# Nanobody design review: the Parcubacteria bAvd-like domain

The target is a bAvd-like domain-containing protein from the Parcubacteria group.

Target sequence: MYNDFPKAHRYTLGGKIEDYFLGLLENIFISIYLPPETKIPRLITAISKLDGIKFFLQIAWENKCIPNEKYATLSENLNEIGRMLGGWKKGLENKEKKTPVEVHVDNEESIR

Starting nanobody, numbered sequentially along the chain: EVQLLESGGGLVQPGGSLRLSCAASGFTSKILASSWVRQAPGKGPEWVSGILLNGGIIYYADSVKGRFTISRDNSKNTLYLQMNSLRAEDTAVYYCARLDFPDGYSPIAYRGQGTLVTVSS

This is the structural model for those sequences.
Amino acid sequence: MYNDFPKAHRYTLGGKIEDYFLGLLENIFISIYLPPETKIPRLITAISKLDGIKFFLQIAWENKCIPNEKYATLSENLNEIGRMLGGWKKGLENKEKKTPVEVHVDNEESIR
Amino acid sequence: EVQLLESGGGLVQPGGSLRLSCAASGFTSKILASSWVRQAPGKGPEWVSGILLNGGIIYYADSVKGRFTISRDNSKNTLYLQMNSLRAEDTAVYYCARLDFPDGYSPIAYRGQGTLVTVSS
Repeated sequence: MYNDFPKAHRYTLGGKIEDYFLGLLENIFISIYLPPETKIPRLITAISKLDGIKFFLQIAWENKCIPNEKYATLSENLNEIGRMLGGWKKGLENKEKKTPVEVHVDNEESIR
Repeated sequence: EVQLLESGGGLVQPGGSLRLSCAASGFTSKILASSWVRQAPGKGPEWVSGILLNGGIIYYADSVKGRFTISRDNSKNTLYLQMNSLRAEDTAVYYCARLDFPDGYSPIAYRGQGTLVTVSS
């Protein structure tokens, strides 16, 4: 984790970022062990934690707590994680339907 | 398919050190997370440390900060946990876990069988 925060920001902002990373990881790994029908709420929570990390990281960058290069690299990593979590959630939503029902497809593709 | 095998556990006195290894066999794919999880007797699992993606983001639980170091050797496809200044409360079965995304949105989770660490006089 990054250690060039100013001292005052290290005690609050750095701590929030670390707590949110722990929450992100816990929700990801807990989701692995849950039944499929309960995974989606955990993934929503994981995505919320990821969004919180992005928010606090942007504040840290705006207050000059991290260098531009490190902010850019970390932001790229967080965006990639977000795409992976979003794809995971979308894949589970498709499987949760259990029987392929084309109602949504018929409403959007067949009628128009 | 990936298989994970932990090693390096054992009996150690308080203040001692152990290095856990988690060797992965199988193909390389995009990895979202590599982590160590431990489960003490009679308790639920506790996340210890993790690496997101290829090592750009590393996290430790407060209970192990400053004592444990996670690392990964990609050439050996192996995850490590260096545990120093061990305490009785570190006694647990330690599992490595990995979350791979071979197709971009259908992850495959892998967990090893665990390695027992006992910290006792």

All structures and outcomes here are computational predictions about the interface, not measurements.

## A33M

The binder's Ala33, in CDR1, rests against target Phe29. A33M makes for an essentially unchanged binder in the prediction. Methionine also reaches target Ile28, to no evident benefit, and the starting design remains the reference.

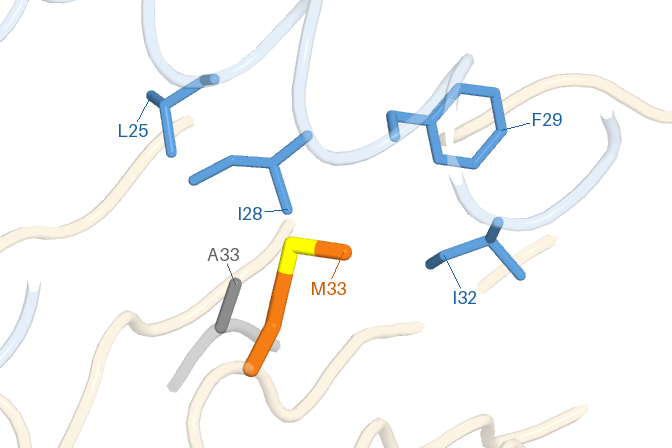
A33M beside target Leu25, Ile28, Phe29 and Ile32, with the old side chain gray, the new one orange and target residues blue. These views use one predicted model apiece and draw its polar contacts as dashes; the text goes by what most predictions agree on, which may be fewer bonds.

## A109R

Ala109, in CDR3, touches target Ile32. The modelled interaction with the A109R mutant is unaffected. Arginine keeps that contact but finds no partner for its charge, so it is not retained.

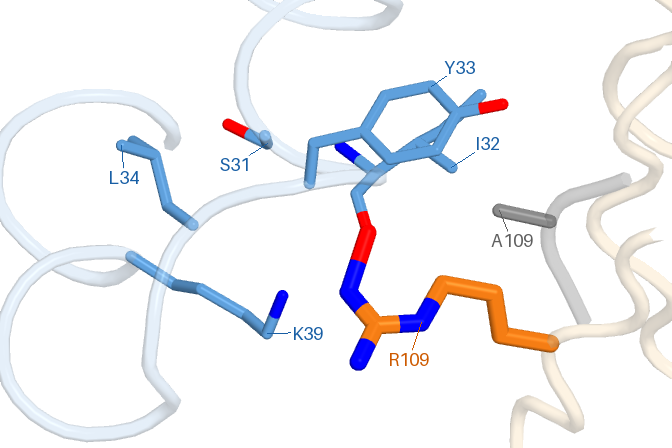
A109R near target Ile32, Tyr33 and Lys39.

## S35L

S35L replaces a CDR1 serine lying against target Phe29. No net effect on predicted binding follows. Leucine adds target Leu25 and framework Trp47 meets target Glu26, but binder Ala33 loses Phe29. These changes may cancel, and the reference stands.

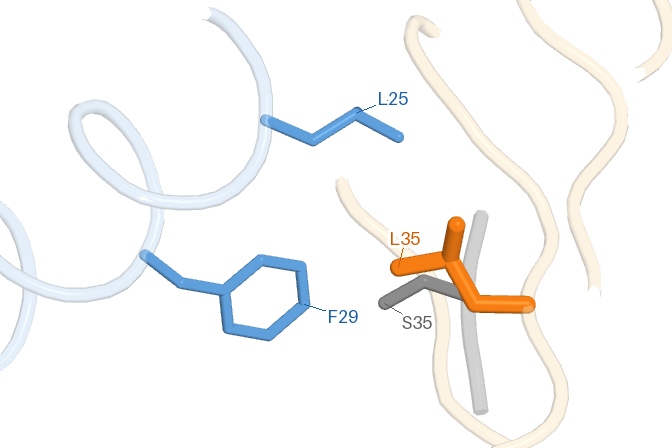
S35L with target Leu25 and Phe29.

## K30L, S35E, Y59S and Y105H

In CDR1, Lys30 forms a salt bridge with target Glu80 and touches Met84, while Ser35 meets target Phe29. CDR2's Tyr59 hydrogen-bonds to the backbone of target Glu18 and lies across Phe21, Leu22 and Leu25. CDR3's Tyr105 covers target Gly87 and Gly91.

Together, the mutations make for a comparable predicted binder and are set aside. Leu30 keeps only target Met84, Ser59 only target Leu25, and His105 makes scant contact. Glu35 stays on target Phe29. New framework contacts, Val37 with target Phe29 and Trp47 with target Glu26, may offset the losses.

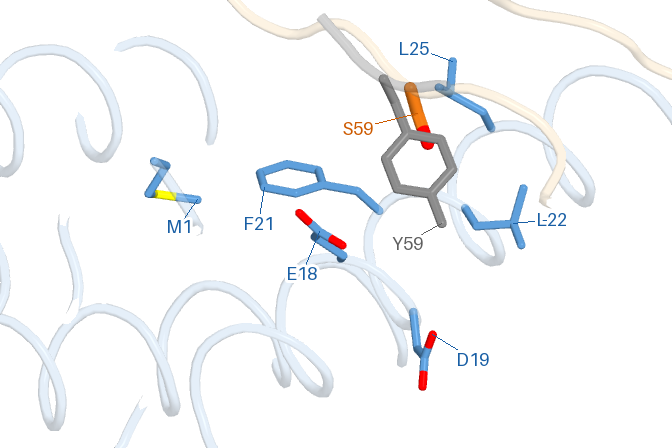
Y59S with target Glu18, Phe21, Leu22 and Leu25.

## Y59Q

Y59Q alone removes the ring spanning target Glu18, Phe21, Leu22 and Leu25. The computed interaction is about the same, so tyrosine stays. Glutamine loses Glu18 but keeps the hydrophobic neighbours, suggesting that the backbone hydrogen bond is dispensable.

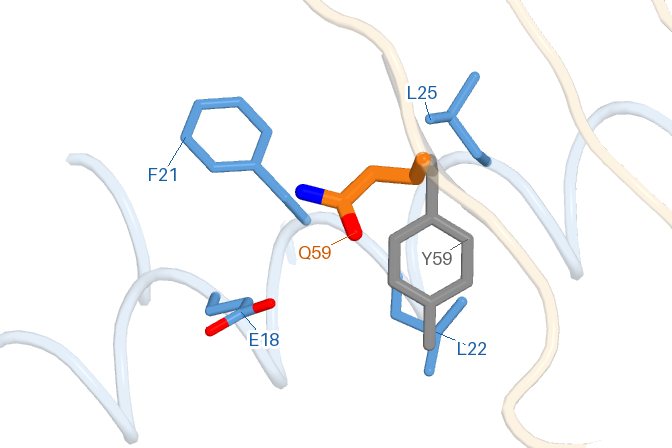
Y59Q near target Glu18, Phe21, Leu22 and Leu25, with the old binder laid onto the new pose.

## I57Y

I57Y enlarges a CDR2 residue that sits on target Phe21. Predicted binding shows no net change, and the reference holds. Tyrosine adds target Leu74 and a hydrogen bond to target Asn77, but the binder shifts and its Leu99 leaves target Ile32, perhaps an even trade.

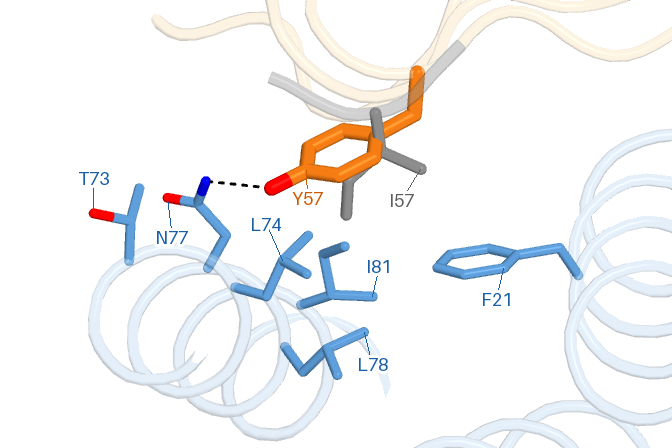
I57Y with target Phe21, Leu74 and Asn77.

## L52K

Leu52, in CDR2, nestles among target Phe21, Leu25 and Ile81. L52K makes for a worse predicted binder and is dropped. The mutant cannot be placed reliably, but burying a charge in this hydrophobic patch is a likely cost.

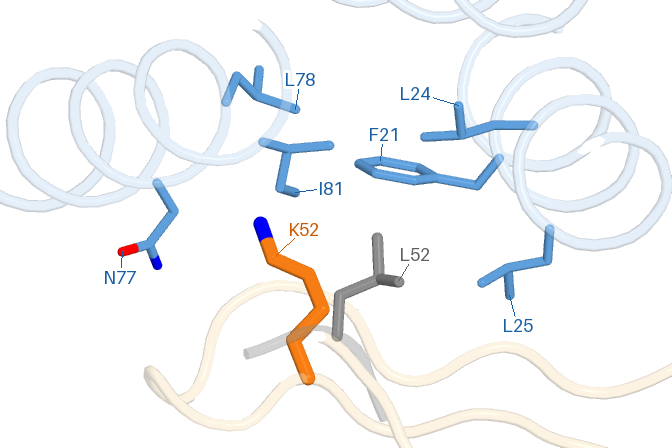
L52K laid onto the earlier pose, near target Phe21, Leu25 and Ile81.

## L52Y, I57V, L99S and F101Y

Binder Leu52 and Ile57 share target Phe21. In CDR3, Leu99 touches target Ile28, Ile32 and Trp88, and Phe101 touches target Met84 and Trp88. The predicted interaction suffers greatly, leaving the reference in place. No dependable binding geometry emerges. Crowding at 52 and lost hydrophobic bulk at 99 are plausible causes, though neither is isolated.

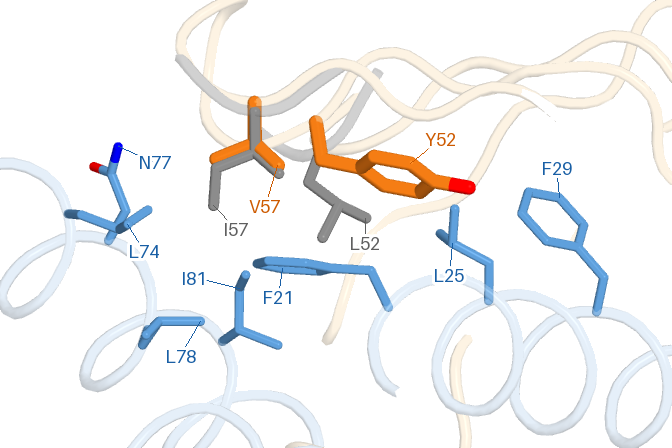
L52Y and I57V laid onto the earlier pose, near target Phe21, Leu25 and Ile81.

## L53V, L99K, Y105R and P107L

This mutant changes CDR2's Leu53, which touches target Asn77, Glu80 and Ile81, and CDR3's Leu99, Tyr105 and Pro107, which gather around target Gly87 and Trp88. Impaired binding is predicted, and the set is discarded. Its position on the target is uncertain. Lysine may suit the nonpolar surroundings of position 99 poorly, but any of the mutations could contribute.

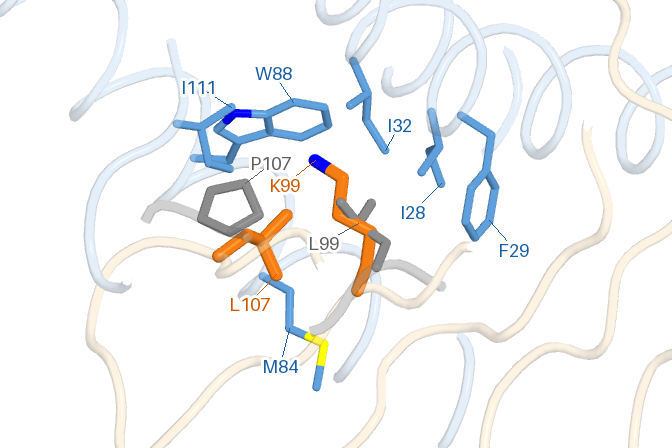
L99K and P107L with target Ile28, Ile32, Met84 and Trp88.

## L32K, F101D, Y105G and A109G

CDR1's Leu32 touches target Ile28, Ile81 and Met84. In CDR3, Phe101 meets target Met84 and Trp88, Tyr105 covers target Gly87 and Gly91, and Ala109 meets target Ile32. These mutations make for a better predicted binder, which becomes the reference.

The nanobody shifts. Its Lys32 takes over the salt bridge to target Glu80 from Lys30, Asp101 stays on target Met84, and both new glycines only graze the surface. Framework Pro45 gains target Ile30 and Tyr33, and Trp47 gains target Glu26. A less bulky CDR3 may let the framework settle closer, although no single mutation can take the credit.

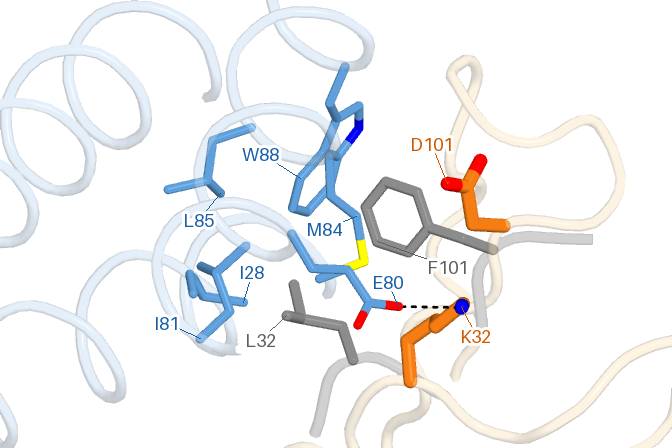
L32K and F101D with target Glu80, Ile81, Met84 and Trp88.

## S35W, I51W, L99M and G105Q

In the new reference, Ser35 touches target Phe29 and Leu99 touches target Met84 and Trp88. Binder Gly105 skims the surface, and CDR2's Ile51 has no consistent contact. The modelled interaction with this mutant suffers badly, and it is dropped. Without a trustworthy pose the cause is unclear, though the tryptophans may crowd the interface or the nanobody's own fold.

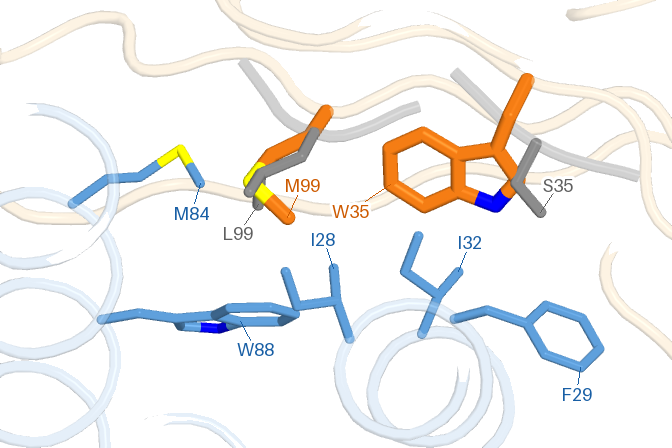
L99M and S35W with target Phe29, Met84 and Trp88.

## A33M in the shifted pose

A33M now enters a reference whose Ala33 still touches only target Phe29. Enhanced binding is predicted, and the mutation is carried forward. Methionine spans target Ile28, Phe29 and Ile81, while binder Leu53 gives up Ile81. The same mutation is neutral in the starting design, so the shifted pose probably lets it fill the space between the target's helices more fully.

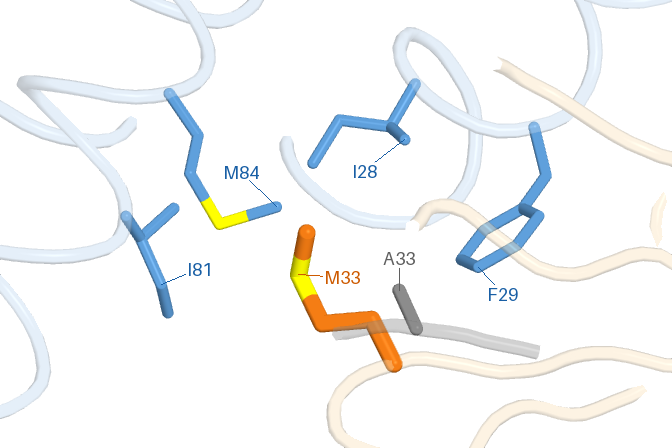
A33M with target Ile28, Phe29, Ile81 and Met84.

## I108G

Ile108, in CDR3, has no stable contact with the target. I108G makes for a far better predicted binder and gives the next reference. Glycine merely brushes target Trp88, but CDR1's Ile31 now lies against target Asn77, Glu80 and Ile81. Binder Lys32 loses its salt bridge, and Pro107 leaves target Trp88. Removing the side chain may relax CDR3 and let CDR1 seat better.

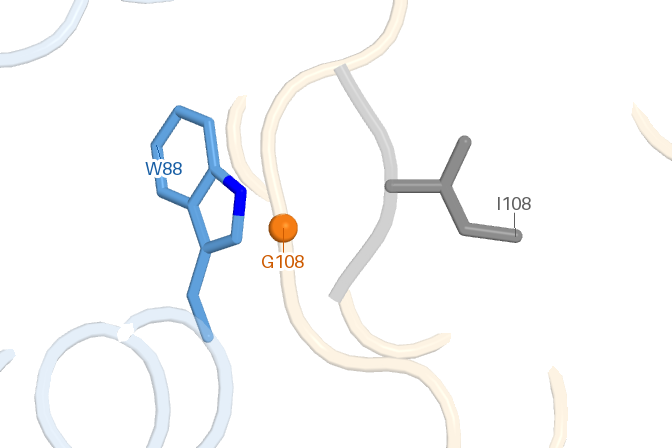
I108G beside target Trp88.

## S34T, A97V, D101E and G108E

Binder Ser34 grazes target Phe29, and CDR3's Ala97 rests on it. Asp101 now pairs with target Arg83 and touches Met84, while Gly108 lies near target Trp88. The computed interaction with this mutant suffers, so the reference is kept.

Thr34 changes little, Val97 adds target Ile32, and Glu108 makes only glancing contact. Glu101 keeps the salt bridge but approaches the like-charged target Glu80. Binder Lys32 regains its salt bridge as Ile31 loses its contacts. Repulsion and the loss of Gly108 could both contribute.

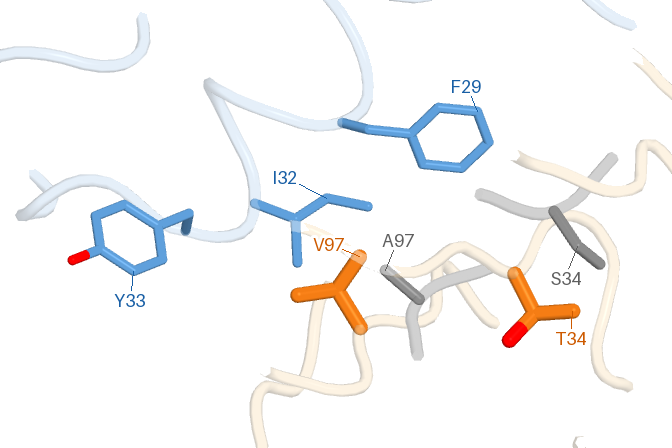
A97V and S34T with target Phe29, Ile32 and Tyr33.

## G108T

G108T changes only the glycine beside target Trp88. What follows is weaker predicted binding, and glycine stays. Threonine contacts Trp88 and hydrogen-bonds to it, but binder Met33, Leu99 and Asp101 lose target Leu24, Leu85 and Met84, respectively. As with isoleucine and possibly glutamate, a side chain here seems to disturb packing elsewhere.

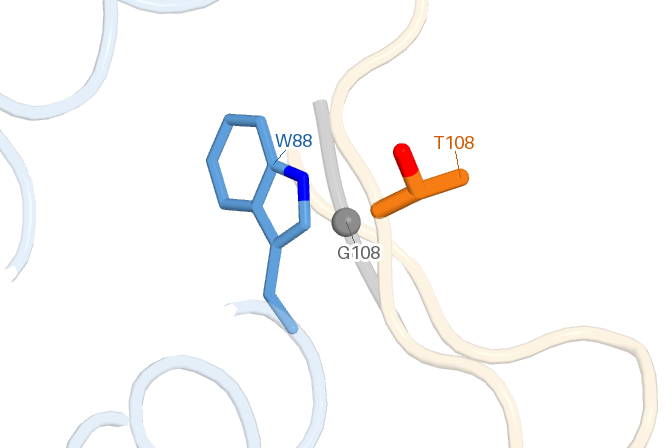
G108T beside target Trp88.

## G109H

Binder Gly109 lightly touches target Ile32 and Trp88. G109H makes for a far worse predicted binder and is rejected. Histidine presses on both residues and binder Lys32 recovers its salt bridge, but Ile31 comes away from the target. Since the starting design tolerates arginine here, the cost of bulk probably depends on the newer pose.

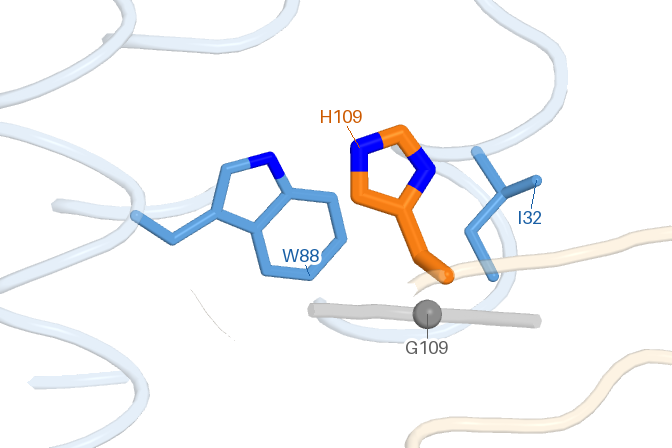
G109H with target Ile32 and Trp88.

## What the target wants

The best design carries L32K, A33M, F101D, Y105G, I108G and A109G, and is predicted to bind far better than the start.

Final sequence: EVQLLESGGGLVQPGGSLRLSCAASGFTSKIKMSSWVRQAPGKGPEWVSGILLNGGIIYYADSVKGRFTISRDNSKNTLYLQMNSLRAEDTAVYYCARLDDPDGGSPGGYRGQGTLVTVSS

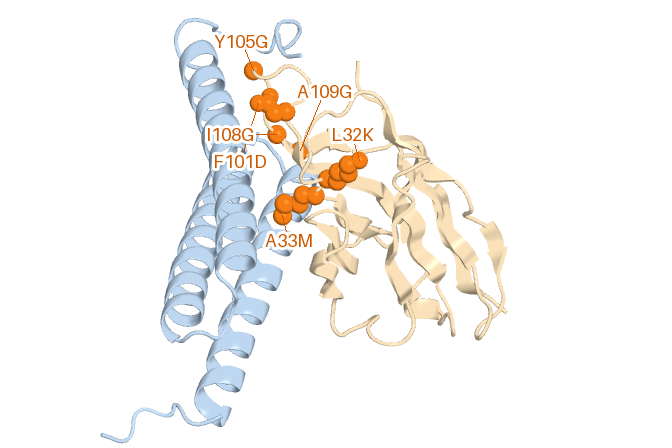
The final complex, with the target pale blue, the binder pale orange and side chains that differ from the start as orange spheres.

The predictions favor broad hydrophobic coverage of the target's helices. Binder Met33 sits among target Leu24, Leu25, Ile28, Phe29 and Ile81, and binder Leu99 among target Ile28, Met84, Leu85 and Trp88. CDR2's Leu52, Ile57 and Tyr59 cover the patch around target Phe21 and Leu25, while framework Val37, Pro45 and Trp47 extend the interface toward target Ile30 and Tyr33. Binder Asp101 supplies an acidic partner for target Arg83.

They also favor a slim CDR3, with glycine at 108 and 109, and binder Ile31 seated against target Asn77, Glu80 and Ile81. That packing appears to matter more than a salt bridge to Glu80. They disfavor lysine at binder position 52 and, less certainly because the mutations come in groups, replacing Leu99 or placing tryptophan at 35 or 51. Position 59 is tolerant in the starting pose. An added hydrogen bond or salt bridge is not expected to help when it costs packing elsewhere.